The target was S-adenosylmethionine tRNA ribosyltransferase from Bacteroidota, represented by a sequence that may be a single domain of the protein. Its site was a largely helical surface bordered by loops, and the binder was a 125-residue nanobody. Every structure and effect described here was computed, and none was measured.

Target sequence: MQHYEEIATTILSTATHRGAEKSTCPSEIARMLFPDNWRNHMQDVREVATDLHKKGSVVITQKGVPVDVEHMKGPVRIKISKIN

Starting nanobody: QVQLQESGGGLVQPGSSLRLSCAASGFTFDLYFMHWVRQAPGKGPEWVSIISLLGKITNYATSVKGRFSISRDNPSKTLYLQMNSLRPEDSAVYYCARAAFDGGEAIDPFGLDYRGQGTQVTVSS

Predicted starting complex, target first:
């Protein structure tokens, strides 16, 4: 996909700045990278976030709980993964 | 502490080119979107350009689009602005600046938390 590395790096940087107690979301990432047409990039951002989740780098949540990324619908939050 | 040091300004004729540099230290350069802003005498600050973390996505003010090019070199912690086809209205002090992230206090209306001391660009008519 176009811009994979930039999207992934931006998700990780933003989630890291927020820390384990706060989150970001796909629309925030899309607006940061593509301010003029961010809606057109929402699906790409969600797909990269899903890939990062599968790799263990982030946790995708919905209503405060981890989501099943194979069936996620609607707004989600993205948090940096804790190391325990 | 965060430090940003601009260089490369000067006095040039209309139509000339200049390349500005900004050396960054005291923070993890690779984790911040970076900006150029400028301020002409008697005017408020004007946003010029922004660059993403890896340098692959850039945006410009309409007044400079097609003439200016922002770039970064993350290994050397350096931000650049290539300015071509310079005009007298480009005369200003140019500042590199760091994007404020959440919880940070912005120092201007563009959401920036730190800037350098600037480098003067003067384009003589």
């Amino acid at each position: 996909m176009q811009h994979y590395e930039e999207i992934a790096t931006t998700i990780l940087s933003t989630a890291t700045h927020r820390g384990a107690e706060k989150s970001t979301c796909p629309s925030e990432i899309a607006r940061m990278l593509f301010p003029d047409n961010w809606r057109n990039h929402m699906q790409d951002v969600r797909e990269v976030a899903t890939d990062l989740h599968k790799k263990g780098s982030v946790v995708i949540t919905q209503k405060g709980v981890p989501v099943d990324v194979e069936h996620m619908k609607g707004p989600v939050r993205i948090k940096i993964s804790k190391i325990n | 502490q965060v430090q940003l040091q601009e260089s490369g300004g000067g006095l040039v004729q209309p139509g000339s080119s200049l390349r500005l540099s900004c050396a960054a230290s005291g923070f993890t350069f690779d984790l911040y979107f970076m900006h150029w802003v400028r301020q002409a005498p008697g005017k408020g600050p004007e946003w010029v350009s922004i660059i993403s973390l890896l340098g692959k996505i850039t945006n410009y003010a309409t007044s400079v689009k097609g003439r200016f090019s922002i770039s970064r070199d993350n290994p050397s912690k350096t931000l650049y602005l290539q300015m071509n086809s310079l005009r007298p209205e480009d005369s200003a002090v140019y500042y590199c600046a760091r994007a404020a992230f959440d919880g940070g206090e912005a120092i201007d209306p563009f959401g920036l938390d730190y800037r350098g001391q600037g480098t003067q660009v003067t384009v003589s008519s």

Residues are numbered sequentially along each chain, without an antibody numbering scheme. In the starting model, the binder's CDR2 loop lay around target E5, E6 and T9, while CDR1 and CDR3 reached target S13, H17 and M32. Each step was made from the template, the best design up to that point, and compared with it.

Step 1 introduced G103→P in CDR3, and the predicted effect was positive. Neither residue made a lasting contact with the target, so the contacts did not explain the gain. Proline restricts the backbone and may have steadied a useful loop shape. The change entered the template.

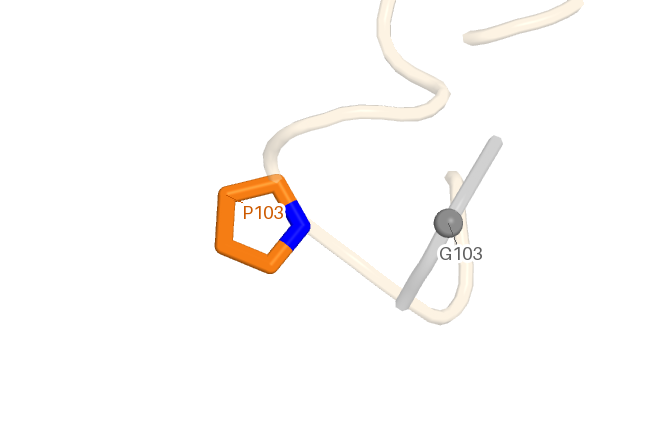
G103→P, with the old binder overlaid on the new pose, the old residue in gray and the new in orange; target residues, blue in the close-ups, are too distant to appear here. These views use one predicted model apiece and draw its polar contacts as dashes; the text goes by what most predictions agree on, which may be fewer bonds.

Step 2, G104→E, was about neutral in its predicted effect. Like the glycine it replaced, this CDR3 glutamate found no stable partner on the target. The template kept G104.

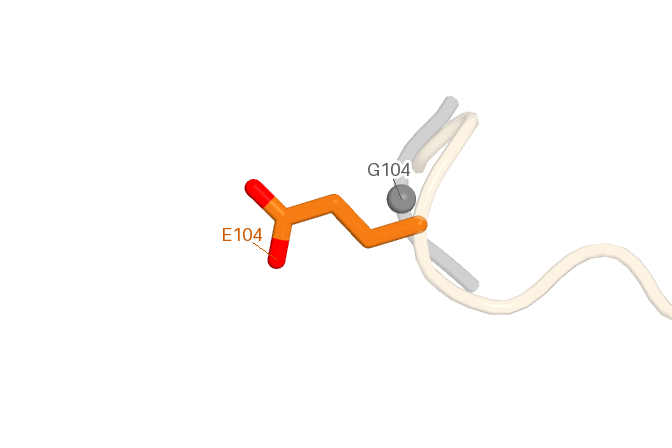
G104→E, with no target residue near enough to draw.

Step 3 combined S52→A + L54→F in CDR2 and had a large negative predicted effect. Binder S52 had hydrogen-bonded to target E6, while L54 had rested against target E5, E6 and T9 and bonded to E6 through its backbone. Neither replacement held a contact, and the binder shifted, also losing the K56 backbone bond to target E6 and the D102 salt bridge to target R18. The missing hydroxyl or the bulkier ring could have been responsible, and both changes were dropped.

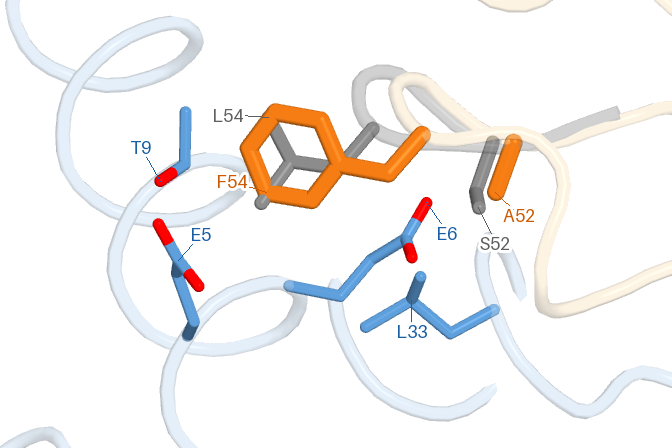
S52→A + L54→F beside target E5, E6, T9 and L33.

For L53→N + G55→K, step 4, the predicted effect was strongly negative. In the template's CDR2, L53 had leaned on target T9 and made a backbone hydrogen bond to target E6, which G55 only grazed. The variant could not be placed reliably on the target, so there were no new contacts to interpret.

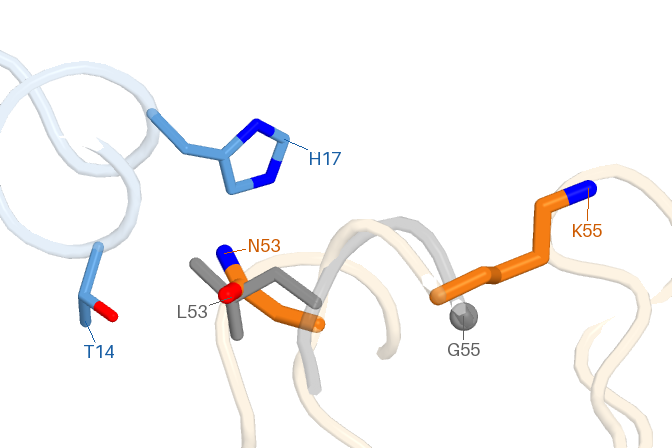
L53→N + G55→K near target T14 and H17, with the old binder overlaid on the new pose.

Step 5 paired F33→I in CDR1 with G55→D in CDR2, and the predicted effect was negative. Binder F33 had covered target T10, M32 and L33. In a different pose, the isoleucine met target E28 and M32, and the aspartate held no contact. An added negative charge near target E6 may have been unfavorable, although the two changes were not separated.

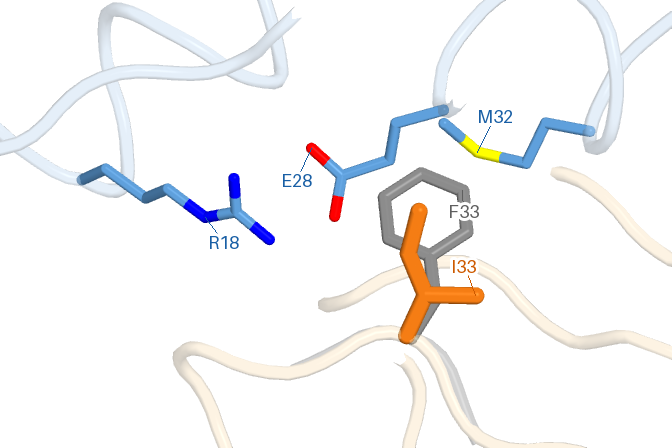
F33→I near target R18, E28 and M32, with the old binder overlaid on the new pose.

D102→S in CDR3, step 6, made essentially no predicted difference. A salt bridge to target R18 gave way to a glancing contact, suggesting that this ion pair contributed little. Exposed charges often gain about as much from pairing as they lose by shedding water. The template retained D102.

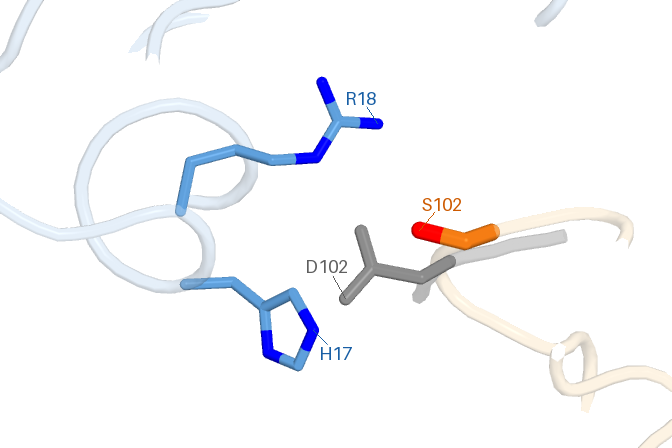
D102→S beside target H17 and R18.

Step 7 made L53→K + N59→H in CDR2, with a large negative predicted effect. Binder L53 had contacted target E6 and T9, and binder N59 had lain against target P35. Afterward no dependable pose emerged, and the loss could not be assigned to either change.

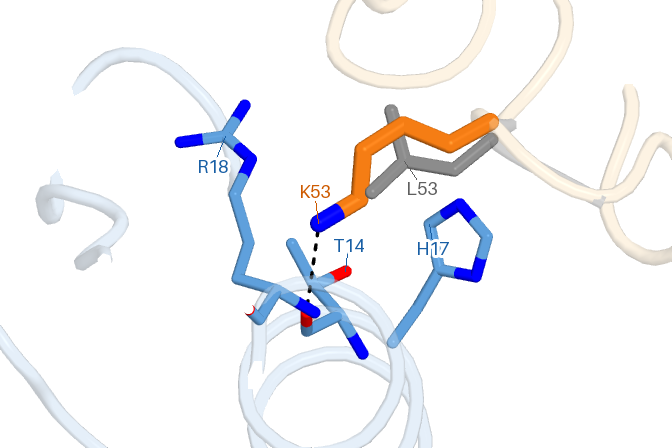
L53→K near target T14, H17 and R18, with the old binder overlaid on the new pose.

Step 8 tested G55→Y alone, and its predicted effect was strongly negative. The glycine had only brushed target E6, yet with tyrosine the binder took another pose in which the ring had no steady partner. Glycine fits tight spaces and permits backbone angles that other residues resist, so CDR2 probably relied on one of these properties. A residue can matter while making almost no contact.

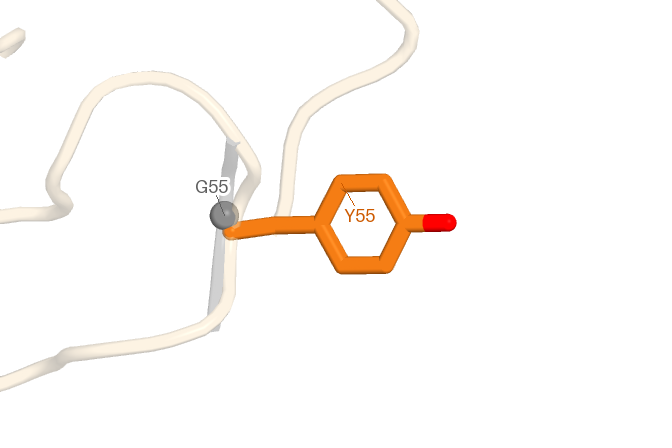
G55→Y, with the old binder overlaid on the new pose and no target residue close enough to draw.

In step 9, S52→V + G55→M gave a large negative predicted effect. Valine could not supply the side-chain hydrogen bond that serine had made to target E6, and methionine added bulk where glycine had skimmed the same residue. Either might have disrupted CDR2, but the modelled pose was too uncertain to show how.

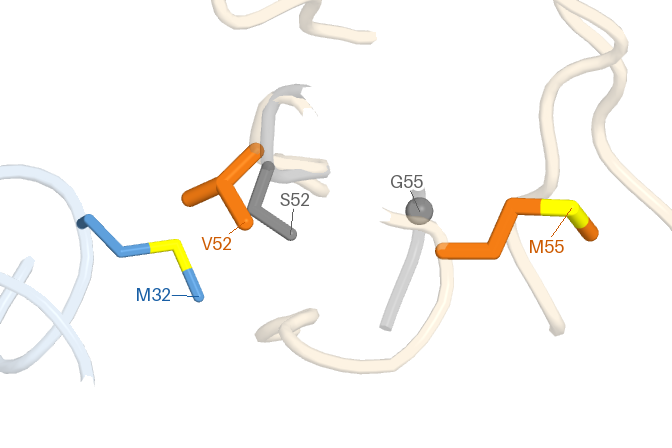
S52→V + G55→M near target M32, with the old binder overlaid on the new pose.

The predicted effect of step 10, L53→N + K56→R, was strongly negative. The asparagine hydrogen-bonded to target T9, replacing leucine's packing there and its backbone bond to target E6. The arginine kept lysine's salt bridge to target E5 and added one to E6, while CDR3 gained contacts with target T14, R18 and K22. However, binder L54 lost its backbone bond to target E6 and its contact with T9, and binder N59 left target P35. The new interactions apparently did not make up for a disturbed CDR2 fit. The template still carried only G103→P.

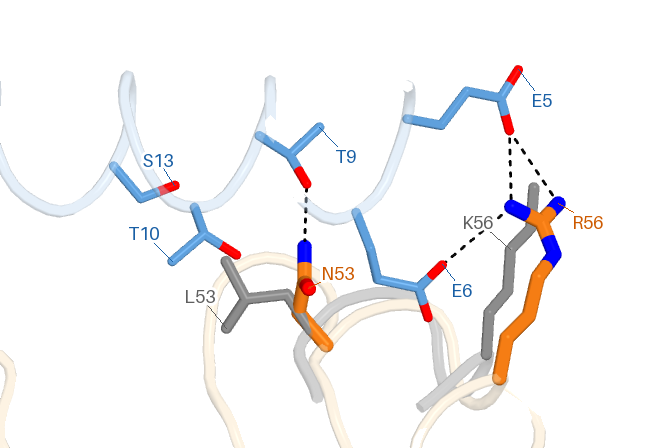
L53→N + K56→R beside target E5, E6, T9, T10 and S13.

Step 11 brought F101→L + L112→I into CDR3, for a positive predicted effect. Leucine at 101 preserved the contact with target H17 and added a backbone hydrogen bond to target R18. Binder D102 switched its salt bridge from target R18 to K22, and binder E105 gained a hydrogen bond to target H17. Position 112 had no lasting contact before or after. The smaller residue at 101 may have let the loop settle more favorably, but an indirect contribution from I112 could not be excluded. Both changes were carried forward.

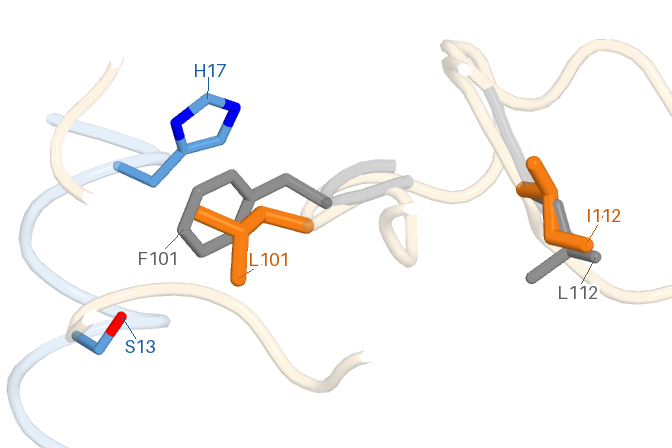
F101→L + L112→I with target S13 and H17.

With F33→L + G104→E, step 12, the predicted effect was positive. The CDR1 leucine kept the contact with target M32 but gave up those with target T10 and L33. In CDR3, the glutamate formed a salt bridge to target K22, where glycine had made no contact. The same glutamate had been neutral in step 2, so the intervening CDR3 changes may have brought K22 within reach, though the gain could also have come from the leucine. Both changes joined the template.

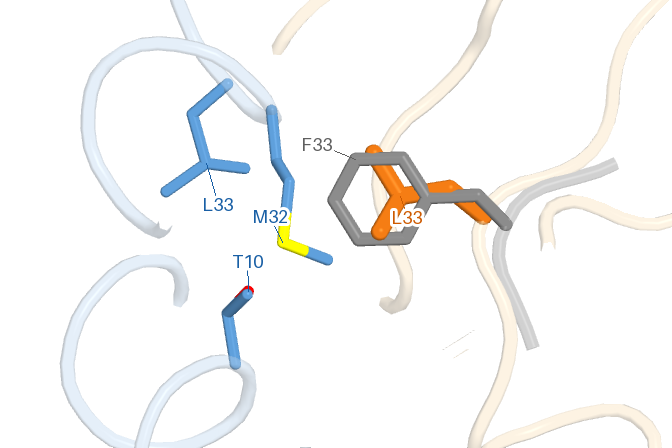
Binder F33→L beside target T10, M32 and L33.

Step 13, L31→D + E104→G, had a large negative predicted effect. Binder L31 in CDR1 had sat against target S13 and hydrogen-bonded to it through the backbone. In a different pose, the aspartate made a backbone bond to target R18 and a salt bridge to target K22, while position 104 lost its own bridge to that lysine.

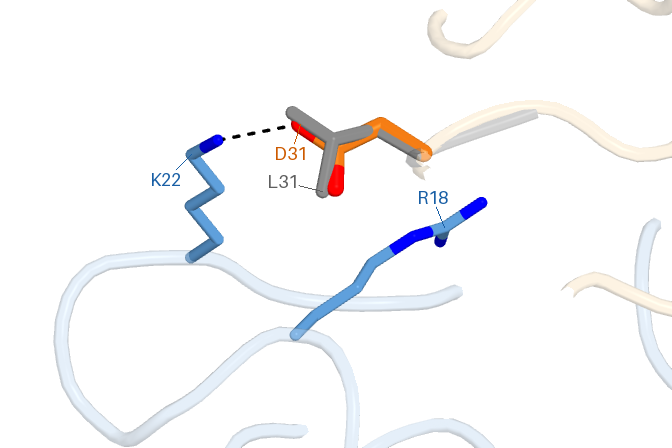
L31→D near target R18 and K22, with the old binder overlaid on the new pose.

Step 14 applied L31→D by itself, and the predicted effect was again strongly negative. The pose changed, and position 31 once more traded target S13 for R18 and K22. This change was therefore sufficient for a large loss even with binder E104 present. The acid may have drawn CDR1 toward the target's basic residues, gaining a salt bridge at the expense of the wider interface.

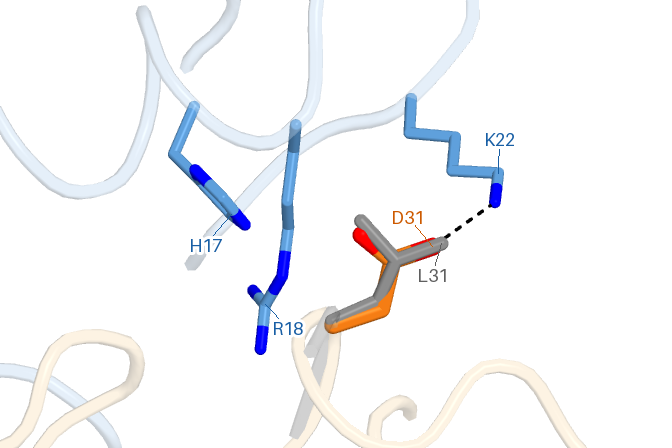
L31→D near target H17, R18 and K22, with the old binder overlaid on the new pose.

In step 15, the binder changes L33→F + D102→W produced a negative predicted effect. Phenylalanine regained target T10 and L33, and tryptophan lay against target R18 and K22 in place of the aspartate's salt bridge. Packing also increased at binder L31, S52 and L54. Yet binder L31 lost its backbone bond to target S13, E104 its bridge to target K22, and E105 its hydrogen bond to target H17. Extra packing seemed a poor exchange for these polar links, and neither change was kept.

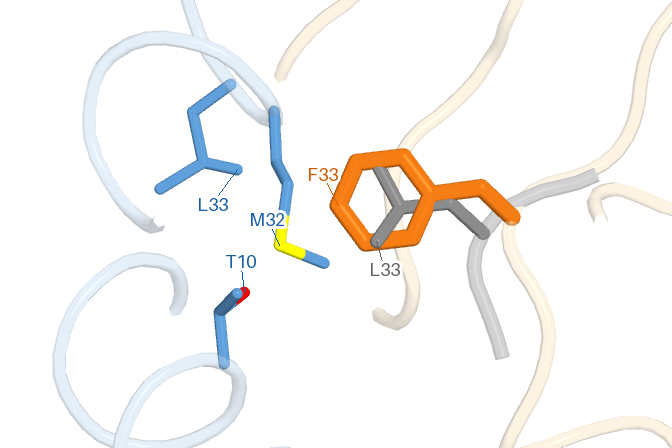
Binder L33→F beside target T10, M32 and L33.

L54→T in CDR2, step 16, was strongly negative in its predicted effect. Leucine had fitted against target E5 and E6, with a backbone hydrogen bond to E6, whereas threonine lay by target H17 in another pose. Glutamates have nonpolar stems that a leucine can cover, and the shorter, β-branched threonine probably could not reproduce that fit.

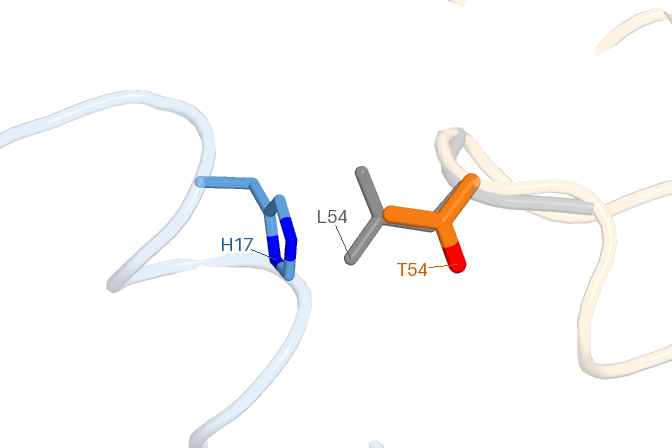
L54→T near target H17, with the old binder overlaid on the new pose.

Step 17 joined L31→D + L54→T, and the predicted effect was large and negative. The two leucines had contacted target S13 and the E5–E6 pair, respectively, and without them no trustworthy pose was found. Neither change offset the other, and the template stood.

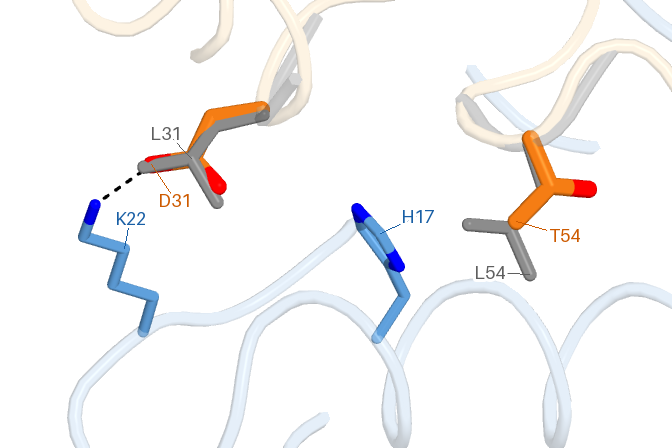
L31→D + L54→T near target H17 and K22, with the old binder overlaid on the new pose.

The best design of the series was the template from step 12, carrying F33→L + F101→L + G103→P + G104→E + L112→I. It ranked far above the start, and its interface was predicted with confidence.

Final nanobody: QVQLQESGGGLVQPGSSLRLSCAASGFTFDLYLMHWVRQAPGKGPEWVSIISLLGKITNYATSVKGRFSISRDNPSKTLYLQMNSLRPEDSAVYYCARAALDPEEAIDPFGIDYRGQGTQVTVSS

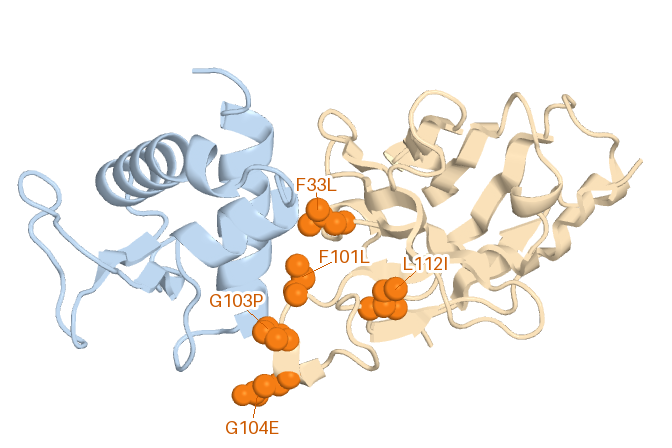
The final complex, with the target in pale blue, the binder in pale orange and the side chains that differ from the start as orange spheres.

Against this target, the predictions favored a CDR2 fitted closely around target E6, which took hydrogen bonds from the hydroxyl of binder S52 and the backbone of binder residues 54 to 56. The preferred loop had leucines at 53 and 54, glycine at 55, and a lysine at 56 paired with target E5. Binder I57, which was never varied, and N59 extended the contact toward target H3, L33, F34 and P35. In CDR1, the predictions favored leucine at 31 against target S13 and at 33 against target M32. In CDR3, they favored proline at 103, leucine at 101 against target H17, and acidic side chains facing target K22 and H17, although the gains at 33, 101, 104 and 112 were seen only in paired changes.

The clearest changes to avoid were aspartate at binder position 31, threonine at 54 and a bulky residue at 55. Every pair that replaced binder S52 or L53 also fared much worse. Added salt bridges or packing brought no predicted benefit when they came with a displaced binder or broken backbone hydrogen bonds to target E6 or S13.